Fitting a minibinder to a tail terminator

A phenylalanine stands on a loop of the tail terminator, just after a threonine and an aspartate, offering a broad, greasy ring beside a negative charge. That ring belongs to the site addressed here by a 71-residue minibinder.

Target sequence: MTYPLAEPDVCVIARRDLIGMLAARGVTLPWYISEVPAVRPADNRFVVIEQLDTRRPTDFAADVMVQFRVYHPDSRECRRIATLINALVPTLPAGFEIQSTDHMGGPTEQPDPDVPEARRWLVTWWLTAMCEPV

Starting binder: MEEKPPIRVKADLKEGALFLIDKNGKEFPLRLKPGKKKEMIRYIEKLKESLSDKISKENKEIINKFIKELK

The predicted pose of the binder on its target:
């Protein structure tokens, strides 16, 4: 039986691993996938992770562009968390799920007009991931 | 055009890694992670089936031997 190969949900994989790494360093905040939730954390401290693009360089792997959008009321703390995420992403290739990482951009501040109570810093990376049978 | 099997395989049993090599020679290591042996084996078996027409018989035997040595 032949299974089609699809790119994995890289946002789920990266979120899982980075939440753990941040928690080990005393940084705990909610992470959401793709969009700001309708009911935001009251303290406006959270991360949104989104897949921006994908491509298939080979039959069994995908390159996925992922953006981390860090929200926090204080700009210095927001930048610190974004900088920490930026330092941790290259450590994701520790198993067979994420193969490599390539920095695309950030940390850089870009306000979210829909969340004026918070500062927002962006970090963007290409993640190469093994495709999964579906 | 002349067609070659586009995917090659090599194994490193000491490291517990299987390398998939694409048509351009880029290597993609599948490394054994502690506590993930059954998961890795299942994934490699399905991957071999999914890519069957793109992997030579010789390279399939490398995969089979790697799986056997992990068990």
């Amino acid at each position: 039986m032949t299974y089609p190969l699809a790119e994995p949900d890289v946002c789920v994989i990266a979120r899982r691993d980075l939440i753990g790494m941040l928690a080990a360093r005393g940084v705990t905040l909610p992470w959401y996938i793709s969009e700001v939730p309708a009911v935001r954390p009251a303290d406006n401290r959270f991360v949104v992770i989104e897949q921006l693009d994908t491509r298939r360089p080979t039959d069994f792997a995908a390159d996925v562009m992922v953006q981390f959008r860090v929200y926090h009321p204080d700009s210095r703390e927001c930048r610190r968390i974004a900088t920490l995420i930026n330092a941790l992403v290259p450590t994701l290739p520790a198993g067979f799920e994420i193969q490599s990482t390539d920095h695309m951009g950030g940390p850089t501040e870009q306000p979210d007009p829909d969340v004026p109570e918070a500062r927002r810093w962006l970090v963007t990376w290409w993640l190469t991931a093994m495709c999964e049978p579906v | 055009m002349e067609e070659k099997p586009p995917i090659r395989v090599k194994a490193d049993l000491k490291e517990g890694a299987l390398f998939l090599i694409d048509k351009n020679g880029k290597e993609f290591p599948l490394r054994l992670k502690p506590g993930k042996k059954k998961e890795m084996i299942r994934y490699i078996e399905k991957l071999k089936e999914s890519l069957s027409d793109k992997i030579s018989k010789e390279n399939k035997e490398i995969i089979n031997k790697f799986i056997k040595e992990l068990k």

All structures and outcomes here are computed rather than measured, with each effect judged by comparing modelled interfaces.

The ring is the target's Phe60, and the binder's Ile7, Leu20, Phe28 and Leu51 gather around it. The binder's third strand runs past target Phe96, Gln99 and Met130, while its helix meets both ends of the target chain, at Leu5 and Pro133. Each trial mutates the parent sequence, meaning the best binder so far, and is compared with it.

What does S50D do in the binder's helix? Prediction: affinity is about the same, so the parent stays. Ser50 hydrogen-bonds to the backbone of target Tyr3 and touches Leu5, whereas the aspartate rests against Pro133 in a shifted pose. The binder's third strand loses some contacts, but its Lys23 gains a salt bridge to target Asp59, and the changes may offset each other.

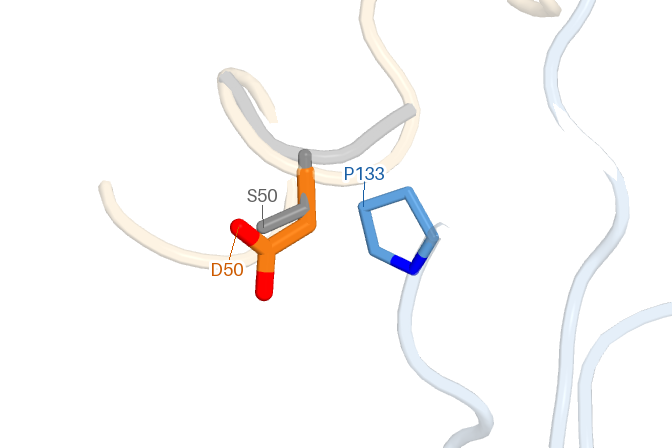
S50D near target Pro133, with the old binder laid onto the new pose; in close-ups the old side chain is gray, the new one orange and target residues blue. Here and below, any dashes link polar atoms that lie close in one sampled model; a bond that most other predictions lack is treated as absent in the text.

How does L20A fare in the second strand? Prediction: affinity is far lower, and the mutation is dropped. Leu20 lies against target Phe60, and with alanine the binder has no reliable placement. A lone methyl group probably leaves a hole in the hydrophobic cluster around the ring.

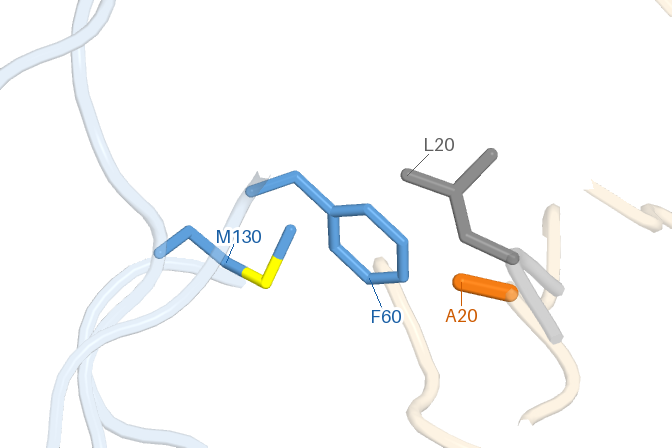
L20A laid onto the earlier pose, with target Phe60 and Met130.

What about E49Q, in the helix? Prediction: affinity is essentially unchanged, and the parent stands. Glu49 only grazes target Thr2 and Tyr3, and glutamine brushes these and Met1. The charge appears to matter little at this edge.

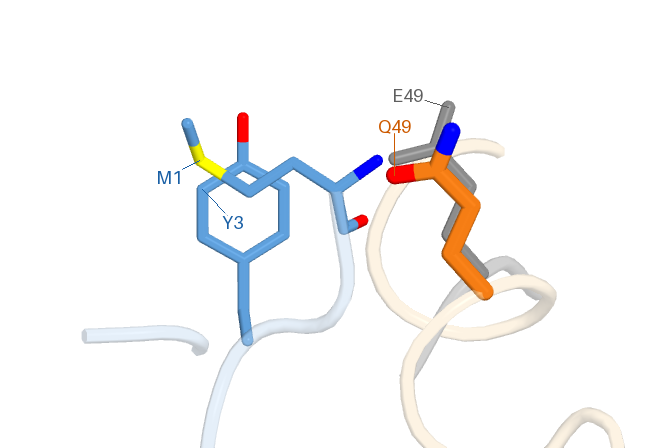
E49Q beside target Met1 and Tyr3.

What follows from L30Q, in the third strand? Prediction: the complex is about as stable, so nothing is carried forward. Leu30 touches target Phe96 and Met130, while the polar glutamine keeps only Met130. Binder Tyr43 also leaves Phe96, suggesting that these particular contacts with the ring are dispensable.

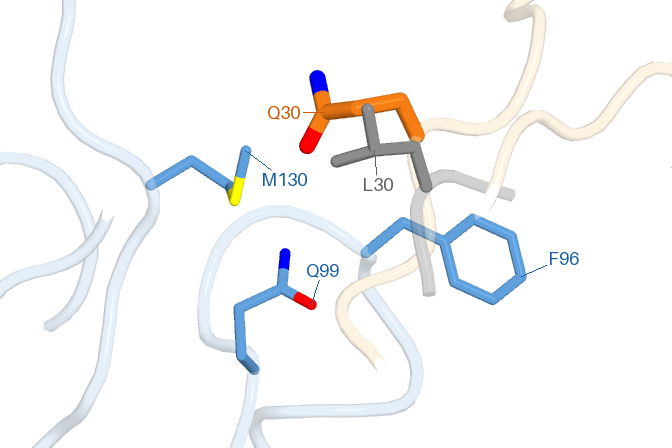
L30Q with target Phe96, Gln99 and Met130.

How does the second strand respond to D22E? Prediction: the mutation is expected to reduce affinity and is set aside. Asp22 sits against target Thr58, but the glutamate variant finds no dependable pose. The charge is the same, so the extra length may crowd the loop or bring the acid too near target Asp59.

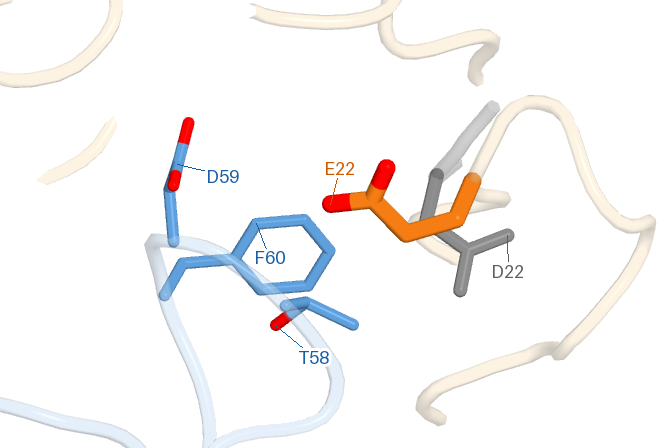
D22E with target Thr58, Asp59 and Phe60.

What happens with Y43E in the helix and K54E in the loop beyond it? Prediction: the pair is predicted to destabilize the complex severely and is discarded. Tyr43 contacts target Phe96 and Pro133 and hydrogen-bonds to the backbone of Cys131, while Lys54 forms a salt bridge with Asp59. The variant has no convincing pose. Losing the aromatic ring or setting acid against acid could each be responsible.

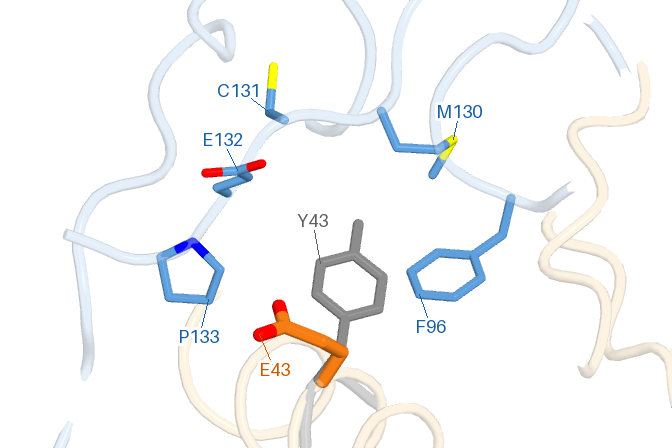
Y43E laid onto the earlier pose, with target Phe96, Cys131 and Pro133.

And R31L in the third strand, with L51H in the helix? Prediction: affinity holds roughly level, and the parent remains. Position 31 trades a glancing contact with target Phe96 for one with Gln99. His51 keeps the leucine's contact with Leu5, gives up Phe60 and bonds to the Tyr3 backbone, which binder Ser50 releases. The pose shifts, apparently exchanging one set of interactions for a comparable one.

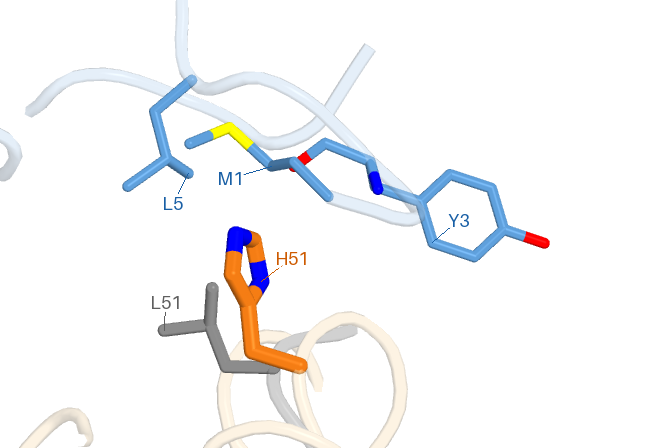
L51H with target Met1, Tyr3 and Leu5, the old binder laid onto the new pose.

What does L30I bring to the third strand? Prediction: it is expected to enhance affinity, and this variant becomes the parent sequence. Like glutamine, isoleucine keeps target Met130 and lets go of Phe96, as does binder Tyr43. This time, however, the binder's Arg31 and Lys33 settle against Phe96. Isoleucine's branched side chain favors strands and may hold these neighbors in a better position.

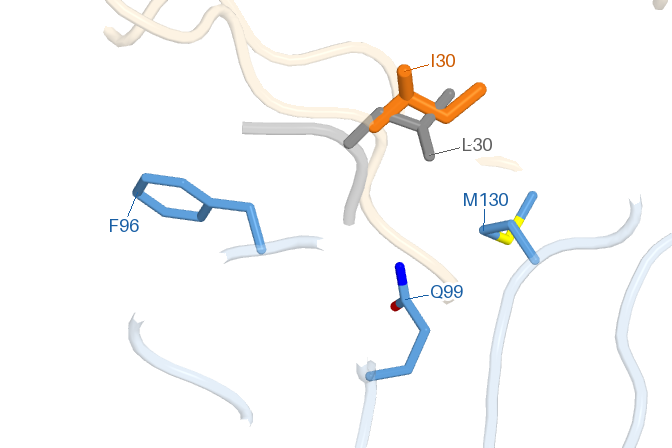
L30I with target Phe96, Gln99 and Met130.

How do F28Y in the third strand and M40V in the helix fare together? Prediction: affinity is higher, and both mutations join the parent. Tyr28 preserves the phenylalanine's contacts with target Thr58, Phe60, Ala61 and Met130, though not Thr128 in this model. Neither methionine nor valine at 40 touches the target steadily. The contacts do not explain the gain, and neither mutation can be credited alone.

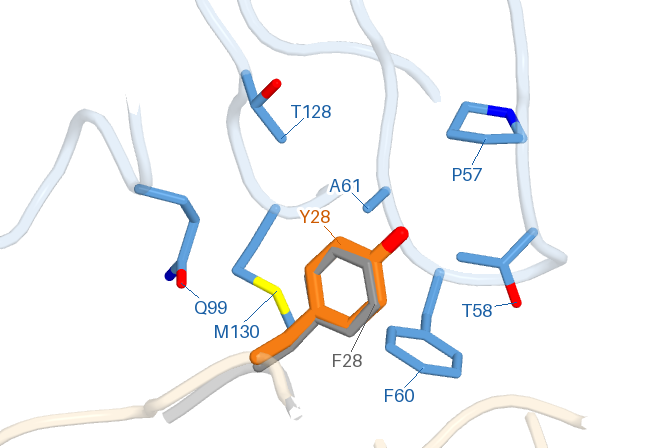
F28Y among target Thr58, Phe60, Ala61, Thr128 and Met130.

What comes of E49V and S50P, side by side in the helix? Prediction: affinity falls sharply, and the pair is rejected. In the parent, Glu49 skims target Met1 and Thr2, and Ser50 engages Tyr3 and Leu5. The variant cannot be placed with confidence. Since both positions have tolerated other changes, the likelier cause is proline, which lacks the amide hydrogen a helix needs, though it is not tested alone.

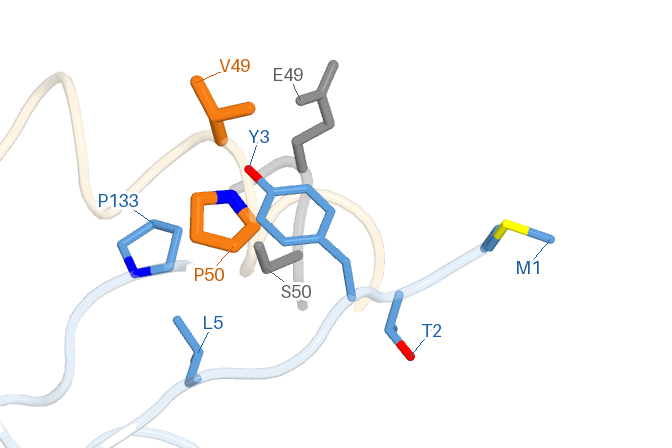
S50P and E49V with target Met1, Thr2, Tyr3 and Leu5.

What about R31K in the third strand, with K33L in the next loop? Prediction: there is no clear change in affinity, so the parent is retained. Lys31 touches target Phe96 more lightly than arginine does, and Leu33 lies on Gly95 and Phe96 but forfeits the salt bridge to Glu97. Binder Ile30, Val40 and Tyr43 pick up Phe96, perhaps making up the difference.

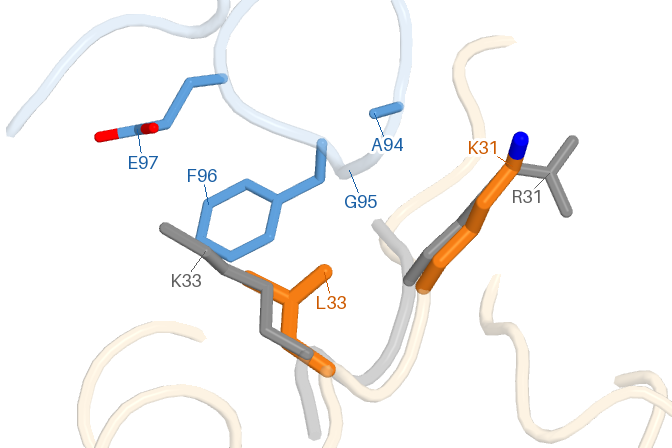
K33L and R31K with target Ala94, Gly95, Phe96 and Glu97.

What does P29R do in the third strand? Prediction: it is predicted to stabilize the complex and enters the parent sequence. Pro29 already touches target Gln99 and bonds to it through its own backbone. Arginine retains this and adds hydrogen bonds to the Gln99 side chain and the backbones of Pro93, Ile98 and Gln99. Binder Arg31 now bonds to the backbones of Ala94 and Gly95, and Pro34 meets Phe96. Arginine's reach and multiple donors seem well matched to this stretch of available carbonyls.

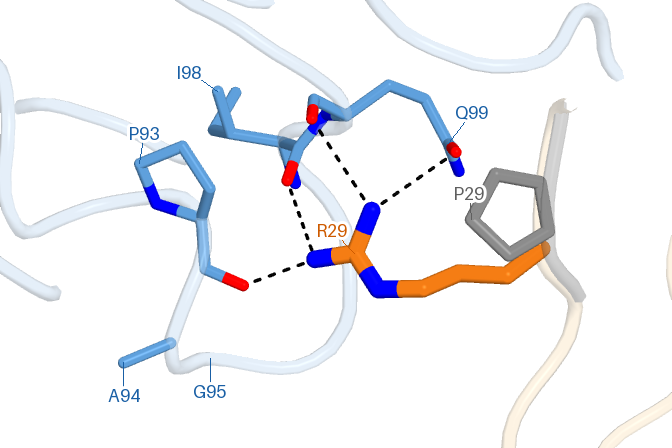
P29R with target Pro93, Ala94, Gly95, Ile98 and Gln99.

How does the helix take E49I? Prediction: affinity is comparable, and the mutation is not kept. In this parent, Glu49 touches target Met1 and bonds to its backbone, while isoleucine leans on Tyr3 instead. Polar and hydrophobic contacts look interchangeable here.

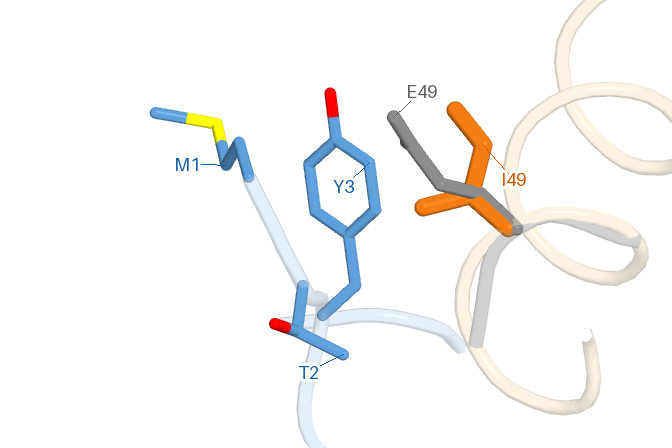
E49I beside target Met1, Thr2 and Tyr3.

What is the effect of E39R, earlier in the helix? Prediction: stability is much the same, leaving the parent in place. Neither side chain makes lasting contact with the target, which probably explains why reversing the charge does so little.

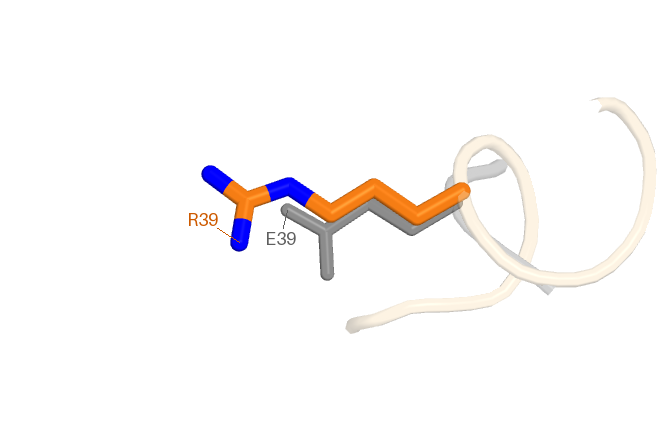
E39R, with no target residue close enough to be drawn.

What if E49I is paired with K54Q, just past the helix? Prediction: affinity stays about level, and neither is adopted. Ile49 again swaps target Met1 for Tyr3, and Gln54 replaces the salt bridge to Asp59 with a hydrogen bond. A neutral donor appears sufficient opposite that acid.

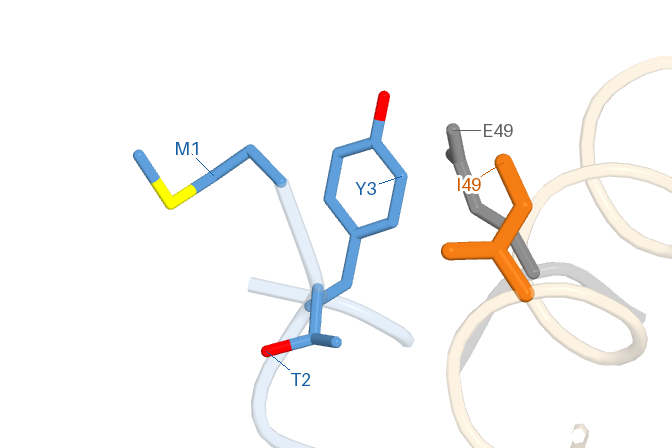
E49I from the paired variant, with target Met1, Thr2 and Tyr3.

And if E49I is paired with R31P, in the third strand? Prediction: affinity is lower, so the parent stays. Ile49 makes the same swap, while Pro31 touches target Glu97 and Met130 and loses arginine's hold on Ala94, Gly95 and Phe96. Binder Arg29, Ile30 and Lys33 also lose contacts, although Arg29 gains Phe96. E49I alone is neutral, which points to the proline. Leucine and lysine were tolerated at 31 in earlier parents, so a distorted strand may matter as well as the missing hydrogen bonds.

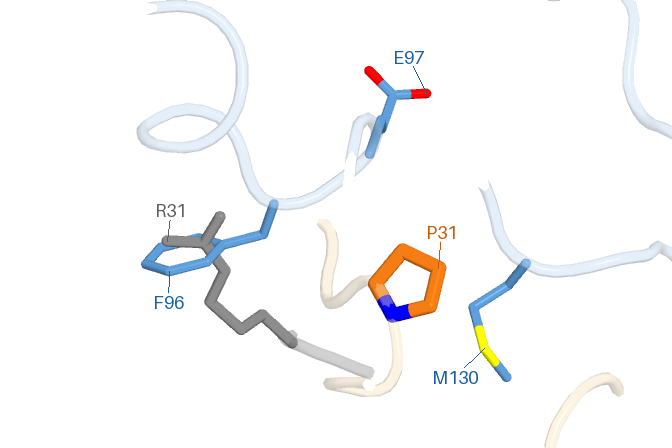
R31P with target Phe96, Glu97 and Met130, the old binder laid onto the new pose.

The best design overall carries F28Y, P29R, L30I and M40V. Its predicted affinity is far higher than that of the starting binder, and its interface is modelled with confidence.

Final binder: MEEKPPIRVKADLKEGALFLIDKNGKEYRIRLKPGKKKEVIRYIEKLKESLSDKISKENKEIINKFIKELK

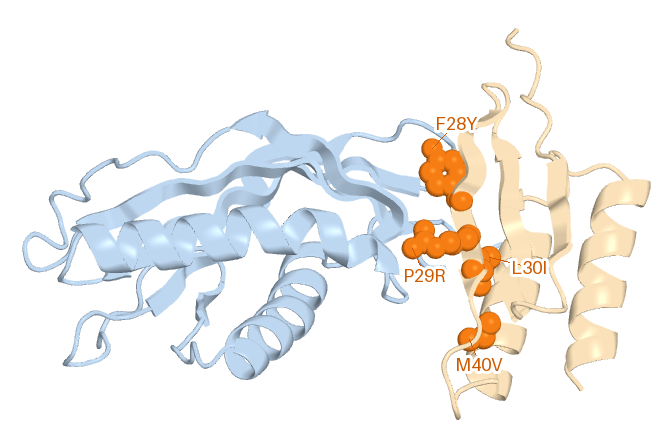
The whole final complex, with the target pale blue, the binder pale orange and side chains that differ from the start as orange spheres.

For this target, the predictions favor a hydrophobic cluster around Phe60, with a full-sized leucine at binder position 20 and an aromatic ring at 28, supported by Ile7 and Leu51. Along the third strand, they favor isoleucine at 30 against target Met130 and arginine at 29 to bond with Pro93, Ile98 and Gln99, while Arg31 reaches the neighboring backbone and Phe96. The binder's helix covers the target's chain ends with Tyr43, Leu47 and Ser50, and either lysine or glutamine at 54 suits target Asp59. Binder positions 39 and 49 appear permissive.

The predictions argue against shrinking Leu20, lengthening Asp22 to glutamate, or placing acids at 43 and 54 together. Proline at 31 or 50 also looks best avoided, although each was tried only alongside another mutation.